User: The target is a GreA/GreB transcription elongation factor C-terminal domain-containing protein from Caulobacteraceae.

Target sequence: MFTRPPVYALADDVPKLQVLAQRSERDAPGAVLFAEEFDRLCVLSHGGKDPFVRPGSWLTYRDLRTKEERRVRLSHPGDGDQGADDVSMLSPLGAALIGLMEDAIFRWSEADGRLRAIKVVSIET

Starting nanobody, numbered sequentially: QVQLVESGGGLVQPRGSLRLSCAASGFTFSNYLMSWYRQAPGKEREMVSTINPSGSTTNYSDSVKGRFTISRDNAKNTVYLHMNSLKPEDTAVYYCNALGLPNSPWGQGTQVTVSS

Here is the predicted structure of the unmutated complex.
């Protein structure tokens, strides 16, 4: 029922994202969602004025049910740095965030049937 | 083993049309984002258009938006570029590429020349 917002990627990021999309079948809880979002990416040759969430981005998102805001870094699972604020691109939250612009709202169902909704509040450049 | 073969270029008058084709082999074509690039003499190769694996999402550079249309046929392992309203500044060698494929080779390309 929910219309998903547009998602974007830079051409230079596509090789990393392609690898993750190909491993999506069963290895991680967000893998199916990541593959869906990968297939929706609008690929750009270079960045414009408006930022969007990329591999390695720091961003703040708001959970729309709880109103809680968190500052997180969207990380590649194989980068080795798993700080407390790192969100893997293959987690459900990371897959939901990839490619979103500021102010985008994304809604999805998690494996337990619970609906999640988040808004990208800001992306650090 | 990976091969990308562009065809369909030629000499055309301004405001004319051409359809380019790119036949792909040596990889699972339907899994990959495909793109068209072009390179004019003395300039760097630049991205013209992209299409996602399913064909449902496309993007275009500002210089070609509204005039060019990218499409793909996954059953034929082929990506297309339909070019309308051609201008002399579209003159270039056109190449296709599989963006996510490591070390994707470039083909010979296909020359498009729009007379001035």
């Amino acid at each position: 029922m929910f219309t998903r917002p547009p998602v974007y990627a830079l051409a230079d990021d596509v090789p990393k994202l392609q690898v993750l999309a190909q491993r999506s079948e069963r290895d991680a809880p967000g893998a199916v969602l990541f593959a869906e979002e990968f297939d929706r990416l609008c690929v750009l040759s270079h960045g414009g004025k408006d930022p969007f969430v990329r591999p390695g981005s720091w961003l703040t998102y708001r959970d729309l049910r709880t109103k809680e805001e968190r500052r997180v870094r969207l990380s590649h699972p194989g980068d080795g740095d798993q700080g407390a604020d790192d969100v893997s691109m293959l987690s459900p939250l990371g897959a939901a965030l990839i490619g979103l612009m500021e102010d985008a709202i994304f809604r999805w169902s998690e494996a337990d049937g619970r609906l999640r909704a988040i808004k990208v509040v800001s992306i650090e450049t | 083993q990976v091969q990308l073969v562009e065809s369909g270029g030629g000499l055309v008058q301004p405001r004319g049309s051409l359809r380019l084709s790119c036949a792909a082999s040596g990889f699972t074509f339907s899994n990959y984002l495909m793109s068209w690039y072009r390179q004019a003499p003395g300039k760097e190769r630049e991205m013209v258009s992209t299409i996602n694996p399913s064909g449902s999402t496309t993007n275009y550079s500002d210089s070609v938006k509204g005039r060019f249309t990218i499409s793909r046929d996954n059953a034929k392992n082929t990506v297309y570029l339909h070019m309308n309203s051609l201008k002399p500044e579209d003159t270039a060698v056109y190449y296709c590429n599989a963006l996510g494929l490591p070390n994707s080779p470039w083909g010979q390309g296909t020359q498009v020349t729009v007379s001035s």

Expert: None of these binders has been made or assayed, so every structure and binding effect here is a prediction.

User: The first mutant is S54N + G100L, written as S54→N + G100→L. In the binder, S54 of CDR2 hydrogen-bonds to target D39, and G100 of CDR3 grazes target V14, P15 and Q18. What happens?

Expert: It is far less likely to bind, by the model, which finds no reliable placement for it. Both side chains grow, so either could crowd the interface. The starting design remains the template.

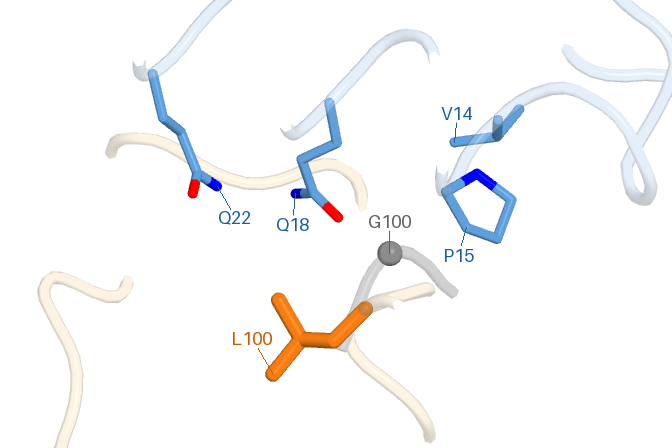
G100→L near target V14, P15, Q18 and Q22, with the old side chain gray, the new one orange and target residues blue. In every panel, a dashed line is a polar contact in that particular model; the text counts only contacts that most of the models share.

User: What about N52→S + T57→K? Both are in CDR2, where N52 hydrogen-bonds to the backbone of target D39 and T57 rests against target R40.

Expert: This scores far below the template, and its binding geometry is uncertain. Serine may be too short for that bond, or lysine may repel R40.

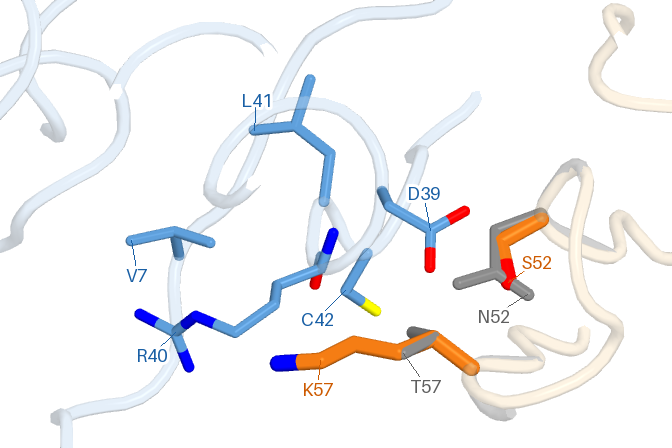
N52→S + T57→K, overlaid on the template's pose, near target D39, R40 and C42.

User: P53, also in CDR2, lies against target F38. How does P53→Q fare?

Expert: It is predicted to be very harmful, leaving no dependable pose. Proline's ring probably both stiffens the loop and offers F38 a nonpolar surface, which flexible, polar glutamine would do poorly.

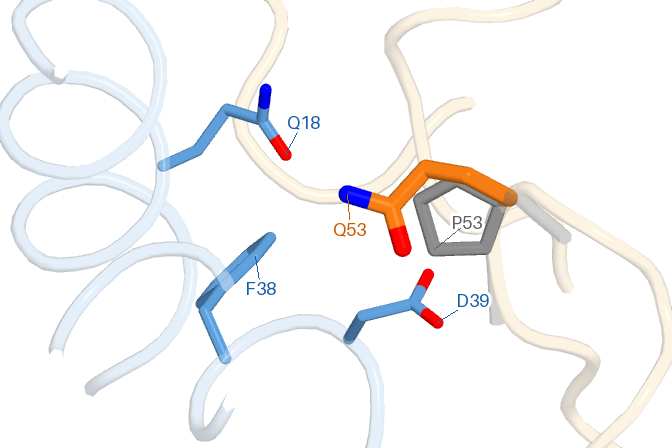
P53→Q near target Q18, F38 and D39.

User: And P53→T, a smaller replacement beside target F38?

Expert: It too scores far below the template, with no clear placement. That points to a need for proline's shape, beyond compactness alone.

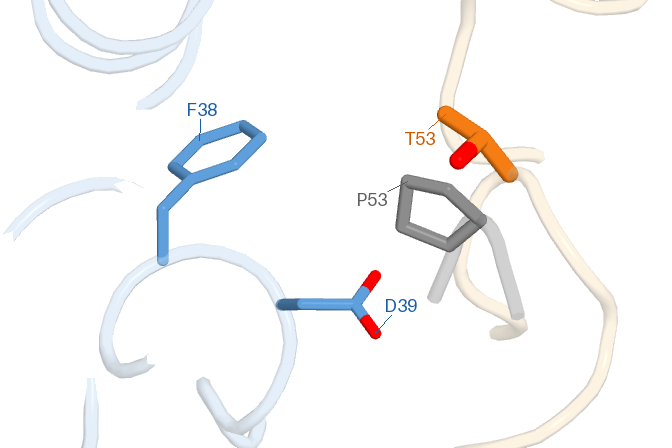
P53→T near target F38 and D39.

User: Next is T50→A + T57→D. These CDR2 threonines touch target V43 and R40, respectively.

Expert: The model rates this mutant much less likely to bind and cannot place it reliably. Aspartate could in principle pair with R40, but target D39 is also close, and alanine offers V43 less surface. Either mutation could be responsible.

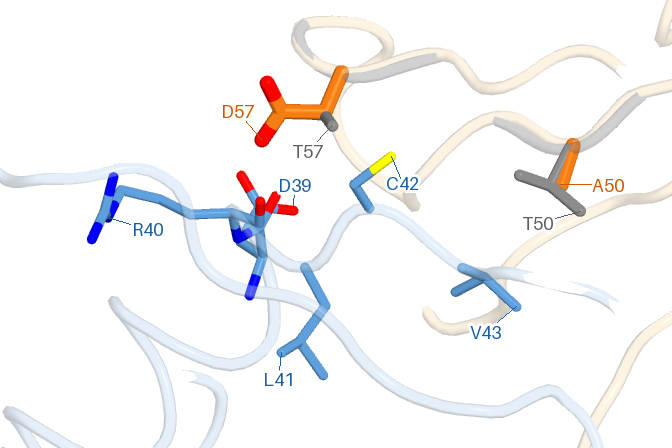
T50→A + T57→D, overlaid on the template's pose, near target D39, R40 and V43.

User: What does T57→V do to that contact with target R40?

Expert: The mutant scores far above the template and replaces it. V57 keeps the R40 contact and adds target C42. Valine trades threonine's hydroxyl for a methyl, which probably suits cysteine and the nonpolar stem of arginine.

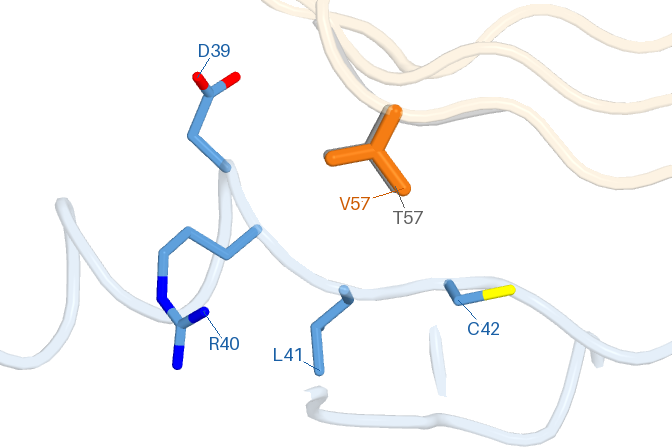
T57→V near target R40 and C42.

User: How about S54→P? The serine hydrogen-bonds to target D39 through both its backbone and its side chain.

Expert: That is predicted to be harmful, so the template stands. P54 still touches D39, but the hydrogen bonds disappear. Proline has neither a backbone NH nor a hydroxyl to donate, which likely explains the drop.

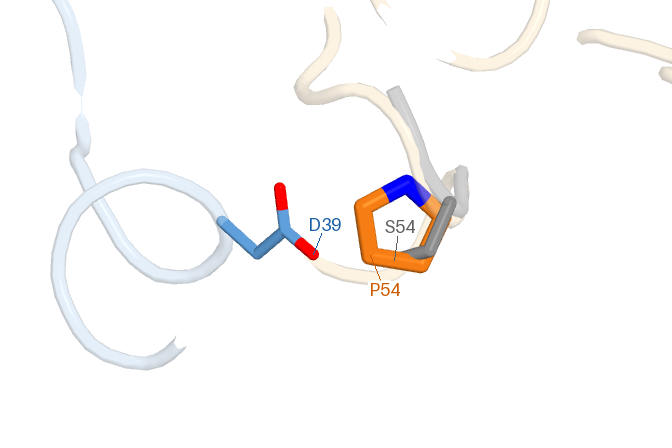
S54→P beside target D39.

User: N59 in CDR2 touches target C42 and hydrogen-bonds to the backbone of target V43. What comes of N59→I?

Expert: Binding becomes far less likely, by the model, and no trustworthy pose emerges. Although the neighboring side chains are nonpolar, this strand's backbone seems to need a polar partner, which isoleucine cannot supply.

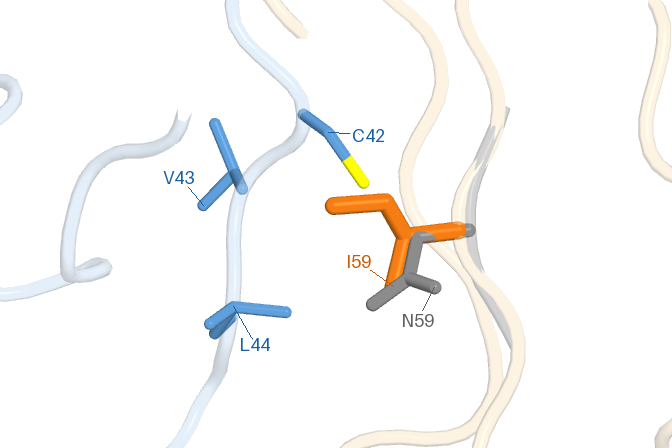
N59→I, overlaid on the template's pose, near target C42, V43 and L44.

User: In CDR1, Y32 leans on target Q18 and hydrogen-bonds to target Q22. What about Y32→K?

Expert: It scores below the template. K32 keeps the Q18 contact but drops the Q22 bond. Binder N31 now bonds to Q22, the backbone of binder L33 bonds to Q18, and framework M47 reaches target L44, while binder S54 loses its backbone bond to D39. The aromatic ring may help seat the binder in a way those gains cannot replace.

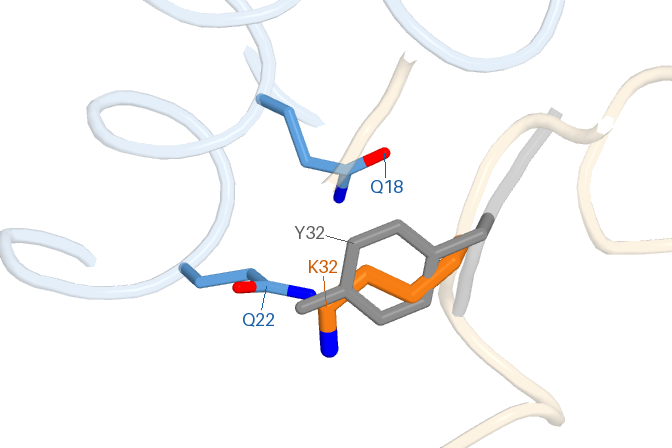
Y32→K near target Q18 and Q22.

User: Now N52→Y + S56→F + T58→K, all in CDR2. N52 bonds to target D39's backbone, S56 brushes D39, and T58 brushes target C42.

Expert: The combination is predicted to be very harmful, with no settled pose. It removes asparagine's amide and adds bulk along a close-fitting loop, though no single mutation can be blamed.

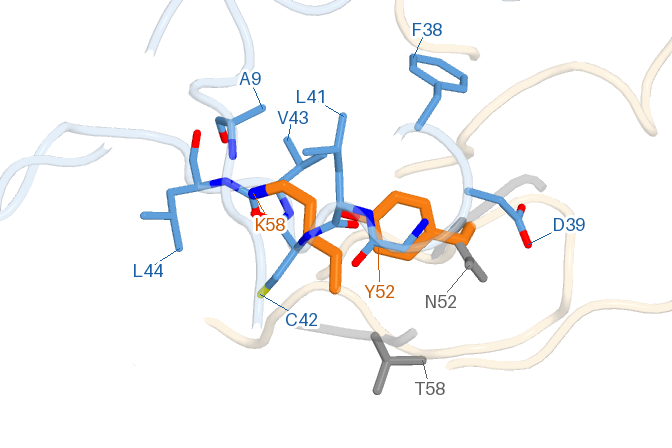
N52→Y + T58→K, overlaid on the template's pose, near target D39, R40 and C42.

User: G100 only skims target V14, P15 and Q18. How does G100→A compare?

Expert: It falls far below the template. A100 sits more fully against those helix residues, while binder Y32 loses its bond to Q22. Even a methyl may shift the binder, or the loop may need a backbone shape that favors glycine.

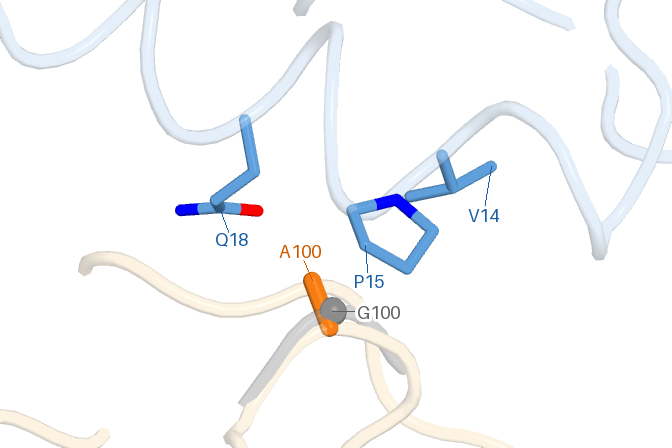
G100→A near target V14, P15 and Q18.

User: And Y32→F + V57→A + G100→D? Y32 meets target Q18 and Q22, V57 meets R40 and C42, and G100 lies lightly against the helix around P15.

Expert: This mutant is much less likely to bind, by the model, and its placement is unresolved. Losing glycine and shrinking valine are both plausible causes, so it says little about F32.

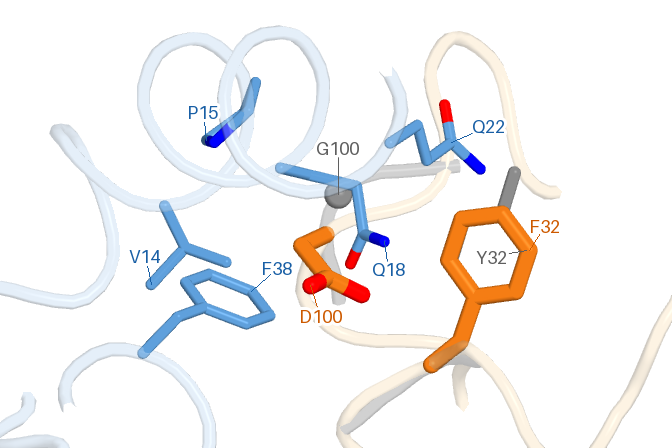
Y32→F + G100→D, overlaid on the template's pose, near target V14, P15, Q18 and Q22.

User: What about S54→H + N59→W + L99→Y? S54 bonds to target D39, N59 bonds to V43's backbone, and L99 in CDR3 touches target A11, V14 and V43.

Expert: It scores far below the template, without a credible pose. Large rings may not fit these sites, and the original hydrogen bonds are probably disrupted too.

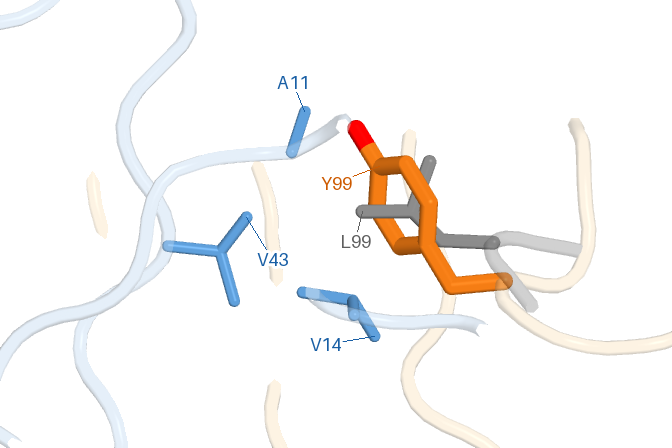
L99→Y near target A11, V14 and V43.

User: Next is N31→G + Y32→F + S104→A. N31 in CDR1 bonds to target Q18 through its own backbone, Y32 meets Q18 and Q22, and S104 in CDR3 has no consistent target contact.

Expert: Together they are predicted to be helpful, and this becomes the template. G31 keeps the backbone bond, F32 stays against Q18 without bonding to Q22, and A104 still makes no lasting contact. The Q22 bond therefore looks dispensable, but the contacts don't explain the gain or show which mutation provides it.

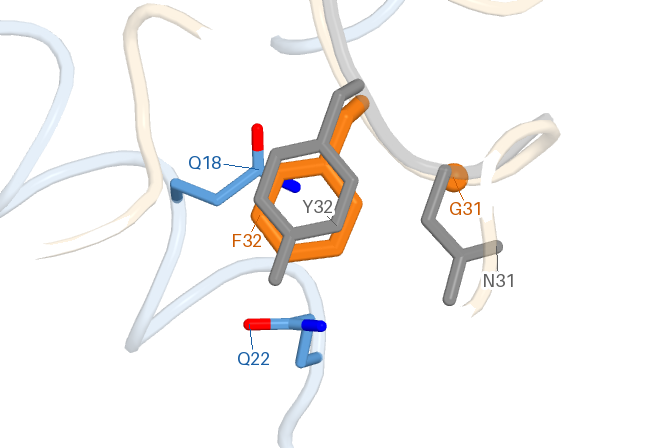
N31→G + Y32→F near target Q18 and Q22.

User: How does L33→F + S56→T do? L33 in CDR1 touches target V14, F38 and V43, and S56 brushes target D39.

Expert: It scores above the template and is carried forward. F33 keeps F38 and V43 and exchanges V14 for target L41, while T56 still only brushes D39. Binder T50 gains a hydrogen bond to V43's backbone. The ring may fill this hydrophobic patch better, though neither mutation appears alone.

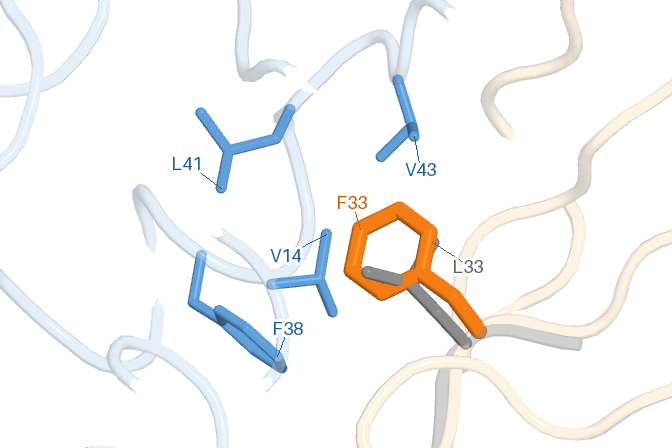
L33→F near target V14, F38, L41 and V43.

User: What about F33→P + S54→F + L99→W? F33 covers target F38, L41 and V43, S54 bonds to D39, and L99 touches V14.

Expert: The predicted harm is large, and the model settles on no pose. Lost hydrophobic contact, a missing hydroxyl and crowding by tryptophan could each contribute.

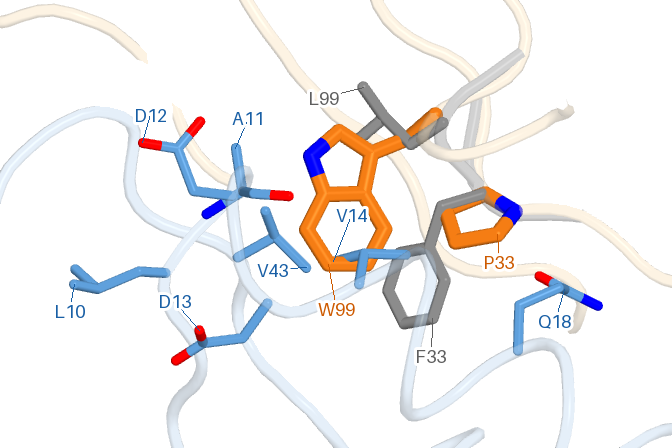
F33→P + L99→W, overlaid on the template's pose, near target A11, V14 and V43.

User: And G100→V, where the glycine grazes target V14, P15 and Q18?

Expert: It is far less likely to bind than the template, by the model. Like alanine, valine makes fuller contact with those residues, so added contact here does not mean a better fit. Tight space or loop shape probably favors glycine.

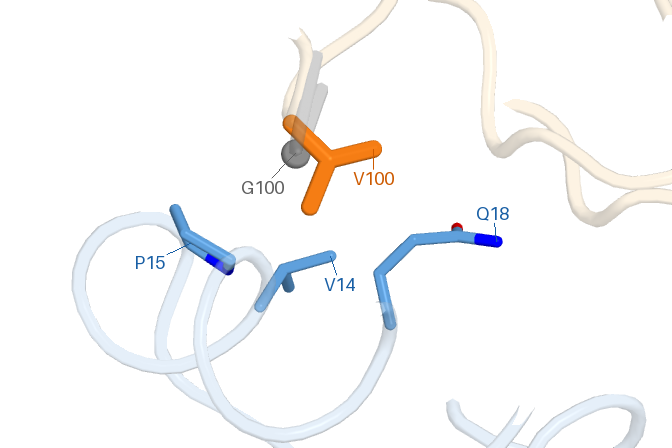
G100→V near target V14, P15 and Q18.

User: Which design comes out best overall?

Expert: The template carrying N31→G + Y32→F + L33→F + S56→T + T57→V + S104→A scores far above the start, with a confidently predicted interface.

Its sequence is: QVQLVESGGGLVQPRGSLRLSCAASGFTFSGFFMSWYRQAPGKEREMVSTINPSGTVTNYSDSVKGRFTISRDNAKNTVYLHMNSLKPEDTAVYYCNALGLPNAPWGQGTQVTVSS

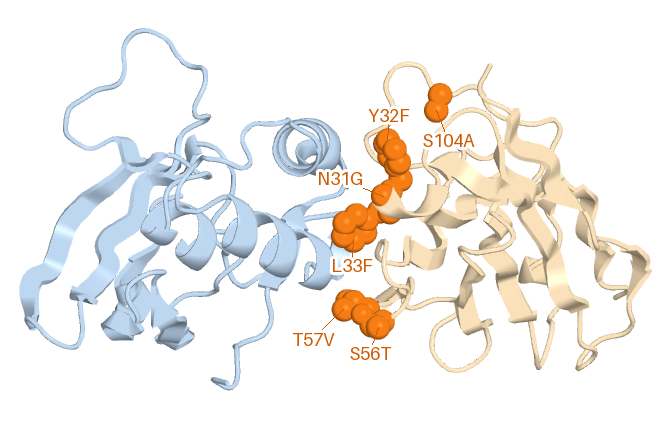
The whole final complex, with the target pale blue, the binder pale orange and side chains that differ from the start as orange spheres.

User: What does this target want from a binder?

Expert: The predictions favor a close-fitting CDR2 along target D39 to V43. Binder N52 and S54 hydrogen-bond to D39, and T50 and N59 to V43's backbone, so these positions suit compact polar side chains. Position 53 favors proline, which touches D39 in the final design. Nonpolar valine at 57, against R40 and C42, is the clearest single gain.

Elsewhere, the favored design has aromatic rings at 32, against target Q18, and at 33, against F38, L41 and V43. The backbone of binder 31 bonds to Q18, L99 meets V14, and M47 meets S45.

The predictions argue against replacing P53, removing the hydrogen-bonding groups at 54 or 59, or adding a side chain at 100. Charge at 57 and large rings at 52, 54, 56, 59 or 99 also look unfavorable, though they appear only alongside other mutations.